Side-chain changes in a minibinder against a UspA family protein

The starting design was a 65-residue minibinder that laid its third strand alongside a strand of its target, a nucleotide-binding universal stress protein of the UspA family from Pseudomonadota.

Target: MFRNILLPVNLTEGPHSPRALEAALEYARRDGAHLYVLEVLPDYGLPVVASFFPPEARAAAVRETEQQLADFVRRHVPEGVAVTAVVREGRPYEQILEEAGRHRIDLIVIPSRHMGTMEGFLLGSTAEKVVRHARCSVLVVRD

Starting design: MTEAERALLEEIYRRFPGERPLLEAARAKGVRVIPSRDPRYPDTYILRIYPPDGSEPPNLTLYLL

The predicted pose of the binder on its target:
Amino acid sequence: MFRNILLPVNLTEGPHSPRALEAALEYARRDGAHLYVLEVLPDYGLPVVASFFPPEARAAAVRETEQQLADFVRRHVPEGVAVTAVVREGRPYEQILEEAGRHRIDLIVIPSRHMGTMEGFLLGSTAEKVVRHARCSVLVVRD
Amino acid sequence: MTEAERALLEEIYRRFPGERPLLEAARAKGVRVIPSRDPRYPDTYILRIYPPDGSEPPNLTLYLL
Repeated sequence: MFRNILLPVNLTEGPHSPRALEAALEYARRDGAHLYVLEVLPDYGLPVVASFFPPEARAAAVRETEQQLADFVRRHVPEGVAVTAVVREGRPYEQILEEAGRHRIDLIVIPSRHMGTMEGFLLGSTAEKVVRHARCSVLVVRD
Repeated sequence: MTEAERALLEEIYRRFPGERPLLEAARAKGVRVIPSRDPRYPDTYILRIYPPDGSEPPNLTLYLL
């Protein structure tokens, strides 16, 4: 049913969402889908943030993130699941949607909540924007 | 689940038959699956999936296109 599944992660800001990973793996096993694990290094679309880091430092950060993501995939994705790890820079929701187009993703699996002081159970801004703008199915996982 | 919701769930299962085995197994364990249409996008179905203990909000929400 689903052939290409996208799982955004944010390993640099804290622990991964174990429930979102488990859900993505369950669908990947069910359908024999290819799993794409995406980490976005946020620059929040602000040129001033990007300008604080020389190109060499940005490249080193990307390489370190790629290594962390490769290690994560090795530890958590079973060998029977076809998987590709990807690192991008930019606004998370924009990069998620752009990556979904690159790989013809038909399911995005995304966690619904960031840490905060609000008592409401609102979608985080990234998840809300993805649901609003995605051209494929989206599974929102609350952790 | 209302009769209308039950009919909508069967419609979703006809269009997305891969969802039936997984979701019916979950429902047999007490998981609630509440279907609706997205009011903004009438071709989009929403499945809100709640744990057996009845807690809110749903722990999974599936937007099917």

All structures here are computed, and every shift in binding is a prediction, not a measurement.

The binder's Asn59, Thr61 and Tyr63 made backbone hydrogen bonds with the target's Arg142, Val140 and Val138, and the backbone of its Leu65 bonded to target Ser137. Binder Leu60 and Leu62 rested on target Leu139, while Tyr63 lay against target Val131, Val138 and Val140. From the binder's second helix, Gly18 and Glu19 engaged a target helix carrying Tyr27 and Arg30. Each round began from the best design so far and was compared with it.

Round 1. L60M+L64V was predicted to be strongly deleterious and was dropped. Binder Leu60 had covered target Leu139 and Val141, whereas Leu64 only grazed target Phe2 and Ser137. The variant could not be placed with confidence, so there were no new contacts to read, and neither change could be singled out.

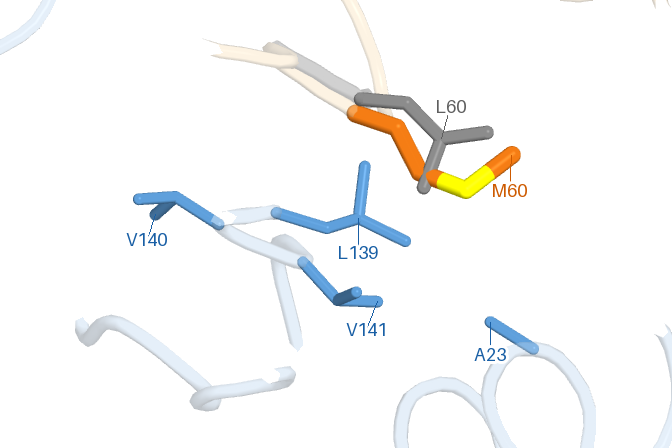
L60M near target Leu139 and Val141, with the old side chain gray, the new one orange and target residues blue. Dashes in these pictures mark polar contacts in a single prediction; the text follows the consensus of the predictions, so the two can differ.

Round 2. With T61I+L65V, predicted affinity rose, and this became the best design so far. Binder Ile61 kept the backbone bond to target Val140 and added packing against target Met115, a plausible benefit of replacing a hydroxyl with hydrocarbon. Val65 gave up target Arg135 but retained Cys136 and Ser137. Binder Pro57 also reached Met115, and binder Tyr41 gained a hydrogen bond to the backbone of target Arg132. The two changes share the credit.

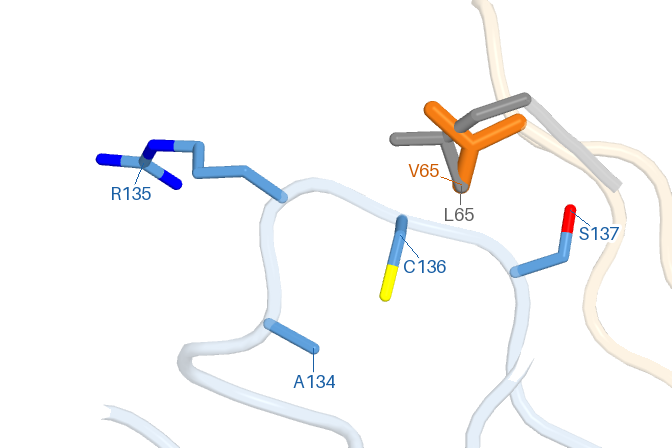
L65V beside target Arg135, Cys136 and Ser137.

Round 3. E19V was expected to hurt badly and was not kept. Binder Glu19 had made a hydrogen bond to target Tyr27 and a salt bridge to Arg30. Valine could make neither and settled against target Met1, and binder Gly18 lost its bond to Arg30 too. Binder Leu22 gained packing on Tyr27 and Arg30, but this apparently could not replace the polar network.

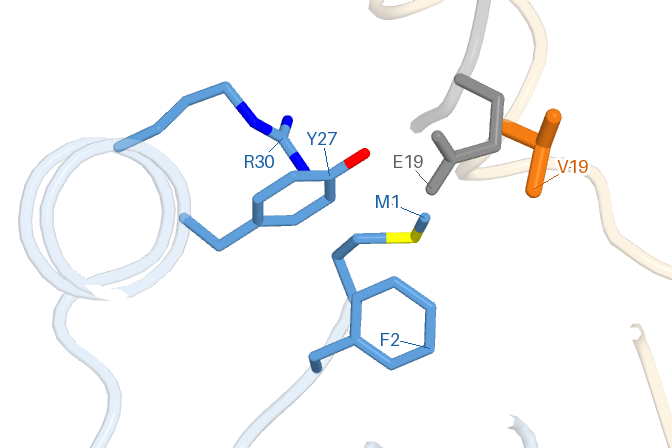
E19V with target Met1, Tyr27 and Arg30.

Round 4. E19Y+P58F made the design much less likely to bind, by the model, and was discarded. No reliable pose emerged. Tyrosine has a hydroxyl but lacks the negative charge that paired binder Glu19 with target Arg30. Binder Pro58, a loop residue that had only brushed target Met115 and Arg142, changed at the same time, so the cause was unresolved.

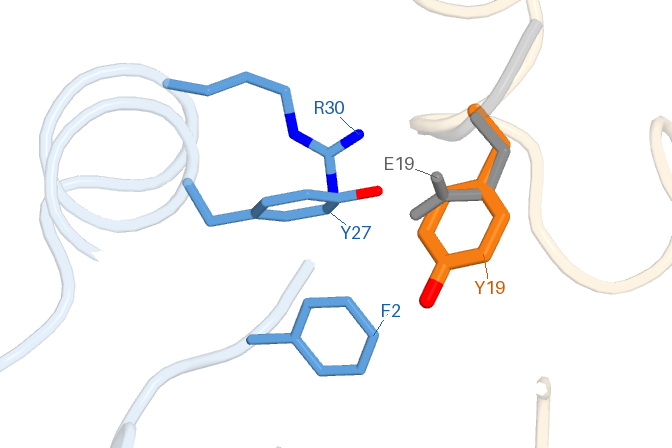
E19Y, overlaid on the earlier pose, near target Tyr27 and Arg30.

Round 5. P58F alone was predicted to be highly deleterious and was rejected. Again the binder found no dependable placement, which the proline's faint contacts did not explain. Proline restricts the backbone, so it may have shaped the loop leading into the pairing strand. This change could have accounted for round 4 by itself.

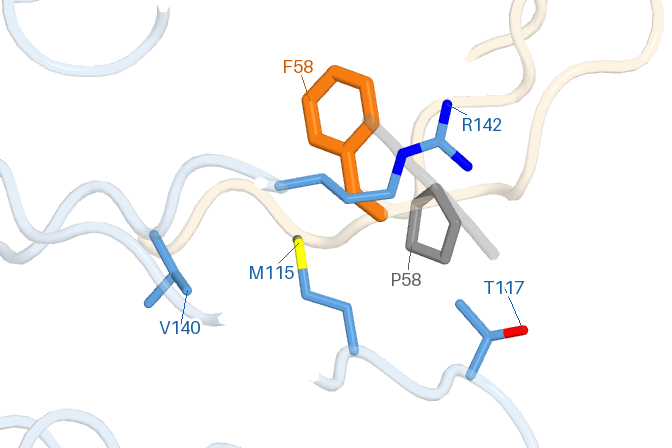
P58F, overlaid on the earlier pose, near target Met115 and Arg142.

Round 6. Predicted affinity fell sharply with L64R, so leucine stayed. The binder adopted a different pose. Its Arg64 formed a salt bridge with target Glu26, lay against Val141 and made backbone bonds to Val140 and Arg142, previously the partners of binder Ile61 and Asn59. The new contacts thus seem to have come at the cost of the original strand pairing.

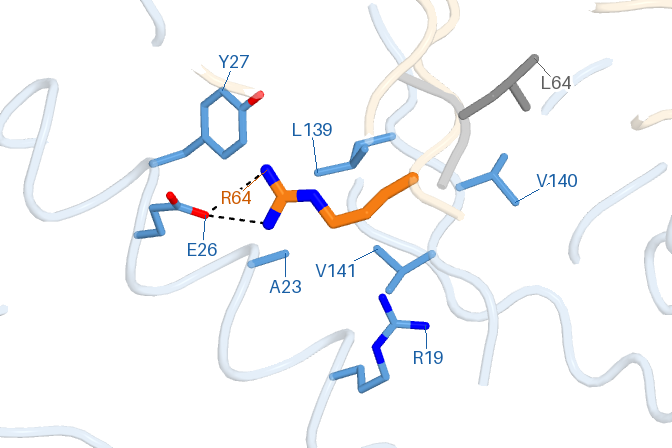
L64R near target Glu26, Val140 and Val141, with the old binder overlaid on the new pose.

Round 7. E19L+Y63F was expected to hurt considerably and was set aside. Binder Leu19 had no lasting contact with the target. Phe63 kept the backbone bond to target Val138 and the packing on Val131 and Val140, while trading side-chain contact with Val138 for Phe121. Given round 3, losing the glutamate was the likelier cause, although Y63F was not tested alone.

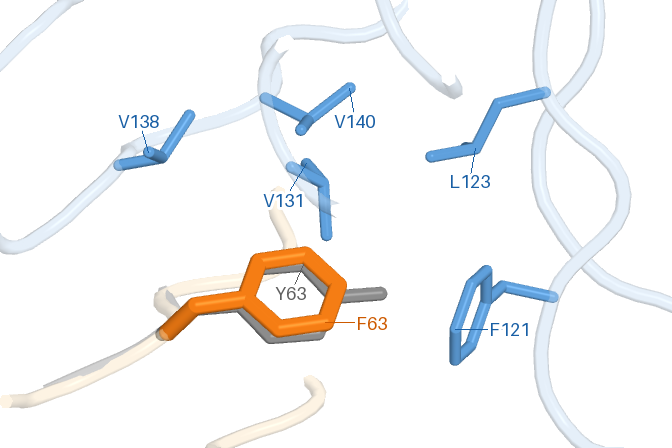
Y63F among target Phe121, Val131, Val138 and Val140.

Round 8. Y50L+L62K left the design far less likely to bind, by the model, and neither change was kept. There was no trustworthy pose. Binder Tyr50, on the second strand, had scarcely met target Thr117, while Leu62 had sat on target Leu139. A charged lysine is a poor chemical match for that greasy surface, but either change could have been responsible.

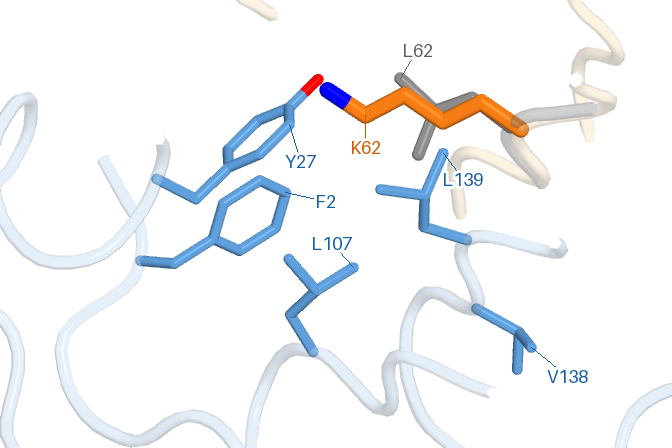
L62K, overlaid on the earlier pose, near target Leu107 and Leu139.

Round 9. L62I was predicted to be strongly deleterious and was dropped. Binder Ile62 still lay against target Leu139, so the contacts did not explain the loss. Isoleucine has the same volume as leucine but branches closer to the backbone, which suggests that shape mattered here as well as hydrophobicity.

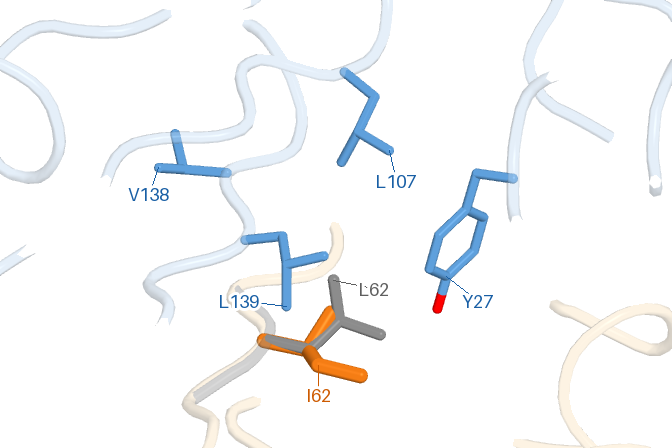
L62I beside target Tyr27, Leu107 and Leu139.

Round 10. Y50F+E56Q was predicted to be neutral and was not carried forward. Binder Phe50 now packed against target Phe121, as did binder Arg48. Position 56 remained peripheral, skimming target Thr117 and Arg142 as glutamate, and Phe121 and Arg142 as glutamine. Either the extra packing was worth little or the two changes offset each other.

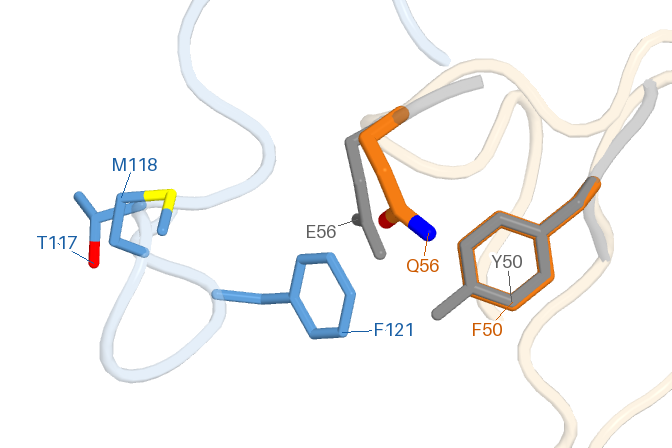
Y50F and E56Q near target Thr117, Met118 and Phe121.

Round 11. With E19V+L62V, predicted affinity dropped steeply, and the pair was discarded. The model could not settle on a pose. The variant removed the binder's charged partner for target Arg30 and shortened a side chain resting on target Leu139. E19V had already been costly alone, so this said little about Val62.

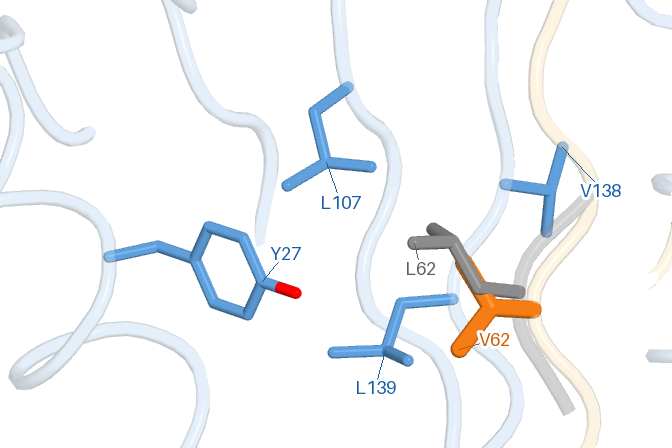
L62V, overlaid on the earlier pose, near target Leu107 and Leu139.

Round 12. L64M+V65N was expected to hurt a great deal and was rejected. Binder Met64 only grazed target Ser137 and no longer reached Phe2. Asn65 stayed against target Cys136 and hydrogen-bonded to its backbone, but the bond to Ser137 was gone. Losing that last link along the strand may have mattered, though the changes were not separated.

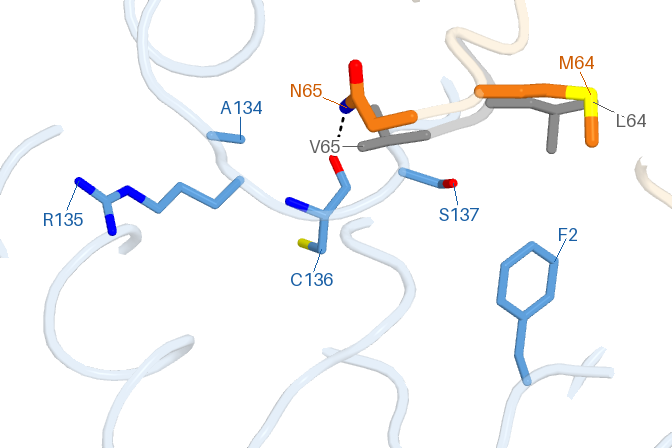
L64M and V65N near target Phe2, Cys136 and Ser137.

Round 13. L62V on its own made binding much less likely, by the model, so leucine stayed. No convincing pose was found, even with binder Glu19 intact. Valine branches near the backbone like isoleucine and is also smaller, so it probably could not reproduce leucine's fit against target Leu139.

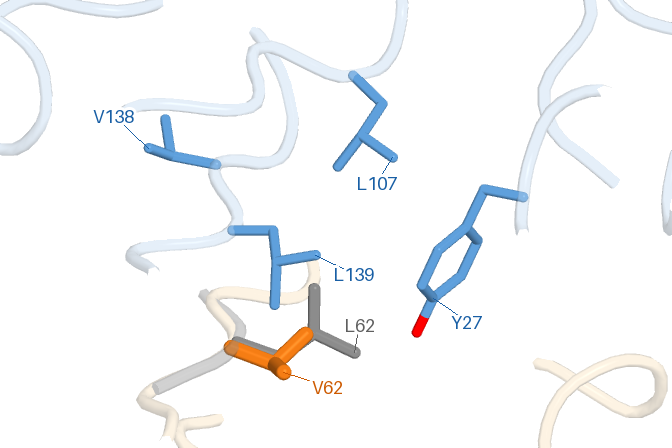
L62V, overlaid on the earlier pose, beside target Tyr27, Leu107 and Leu139.

Round 14. Y63T+L64K was predicted to be severely deleterious and was not kept. The binder's placement was again uncertain. Threonine is probably too small to cover target Val131, Val138 and Val140 as the ring of binder Tyr63 had. However, lysine put a positive charge at binder position 64, where arginine had already fared badly, so both changes were suspect.

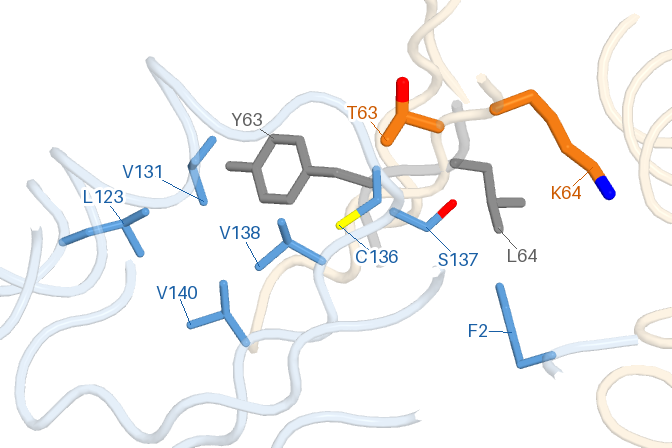
Y63T and L64K, overlaid on the earlier pose, near target Val131, Ser137, Val138 and Val140.

Round 15. Predicted affinity fell a long way with Y50V, which was dropped. Binder Tyr50 had made only glancing contact with target Thr117, and valine made no steady contact at all. So small a difference at the interface did not account for the result. The ring may instead have supported the binder's own structure.

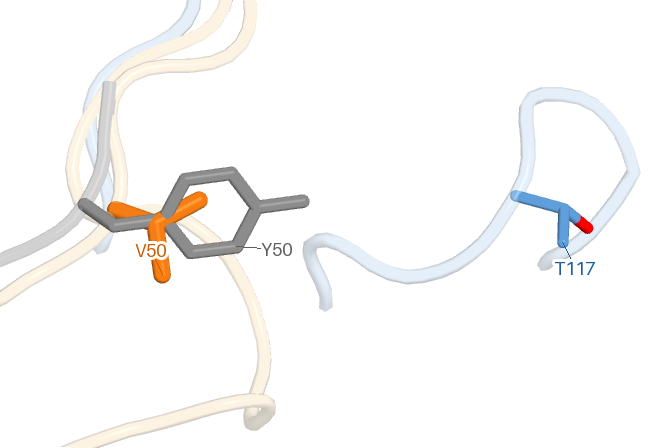
Y50V near target Thr117.

Round 16. Y50I was expected to hurt substantially and was also discarded. Binder Ile50 had no persistent target contact, and new packing by binder Ile46 and Arg48 on target Phe121 did not compensate. Since phenylalanine had been tolerated in round 10, this position seemed to need an aromatic ring more than a hydroxyl or mere hydrophobicity.

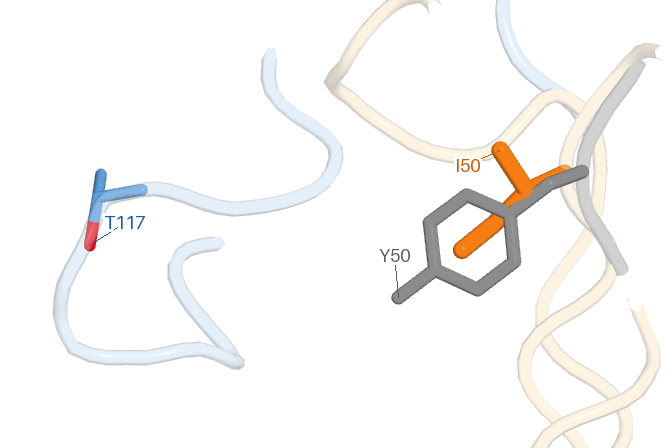
Y50I near target Thr117.

Round 17. L22Y+L62W was predicted to be deleterious, though less so than the earlier losses, and was set aside. Binder Leu22 had only skimmed target Glu26, Tyr27 and Arg30, whereas Tyr22 packed on all three and hydrogen-bonded to Glu26. Binder Trp62 extended beyond target Leu139 to Phe2, Tyr27 and Leu107. Yet binder Glu19 lost its bond to Tyr27. Two large rings may have crowded that residue, adding contact while spoiling the fit.

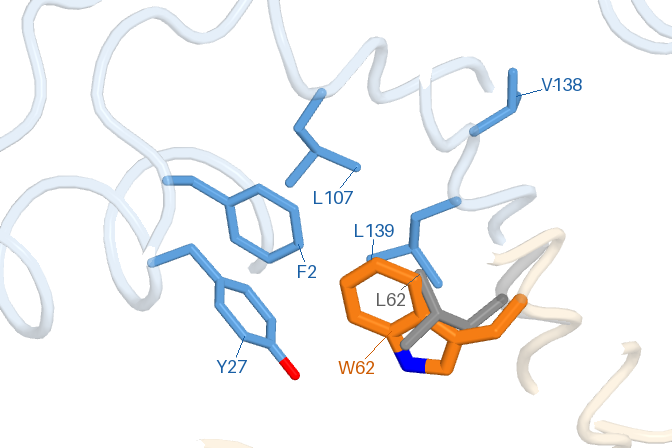
L62W among target Phe2, Tyr27, Leu107 and Leu139.

Round 18. With L60Y, predicted affinity rose greatly, making this the best design so far. Binder Tyr60 preserved leucine's packing on target Leu139 and Val141 and also reached target Arg19, while binder Leu22 gained packing on target Tyr27. A rigid ring can cover hydrophobic residues and lie along an arginine side chain at once, which may explain the gain. The flexible methionine of round 1 offered no such face, though it was never tested alone.

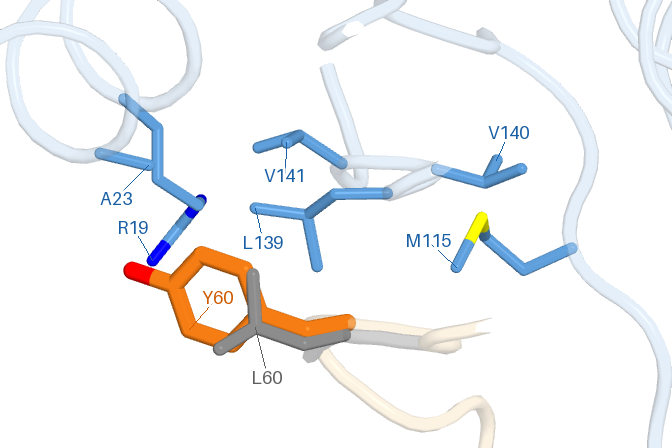
L60Y with target Arg19, Leu139 and Val141.

Round 19. R48E+Y50F was predicted to be neutral and was not adopted. Binder Arg48 had lightly touched target Phe121, and Glu48 had no steady contact. Binder position 50 stayed clear of the target with either ring. A charge reversal thus appeared tolerable at this margin, and the result again fitted an aromatic preference at position 50.

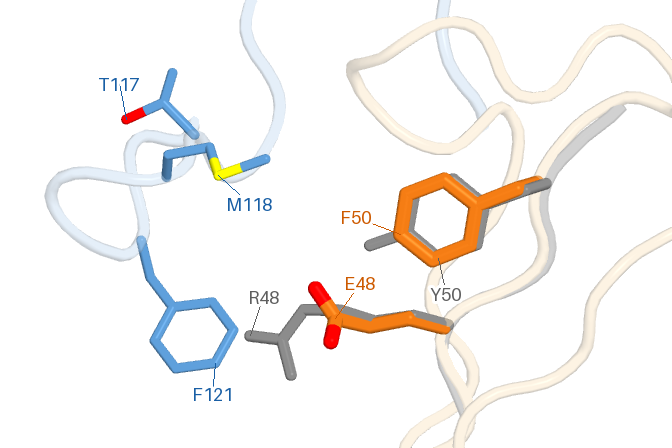
R48E and Y50F near target Thr117, Met118 and Phe121.

The best design overall came from round 18 and carried L60Y+T61I+L65V. It was predicted to bind far better than the start, with a confidently modelled interface.

Final design: MTEAERALLEEIYRRFPGERPLLEAARAKGVRVIPSRDPRYPDTYILRIYPPDGSEPPNYILYLV

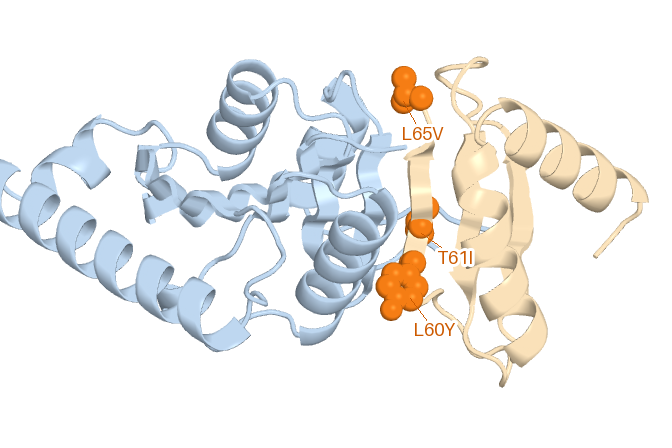
The final complex, with the target pale blue, the binder pale orange and side chains that differ from the start as orange spheres.

For this target, the predictions favor a binder strand paired along target Ser137 to Arg142 through the backbone of binder positions 59, 61, 63 and 65. On one face, they favor tyrosine at 60, spanning target Arg19, Leu139 and Val141, and leucine specifically at 62, on Leu139. On the other, they favor keeping the ring at 63 over target Val131 and Val140. Isoleucine at 61, against target Met115, and valine at 65, against Cys136, were favored as a pair. Beside the strand, target Tyr27 and Arg30 appear to want an acidic partner, supplied by binder Glu19.

The predictions also favor keeping the binder's Pro58, Leu64 and an aromatic residue at 50, although these hardly touched the target. They argue against a hydrophobic replacement for Glu19, isoleucine or valine at 50 or 62, a positive charge at 64, and added bulk that disturbs the bond to target Tyr27.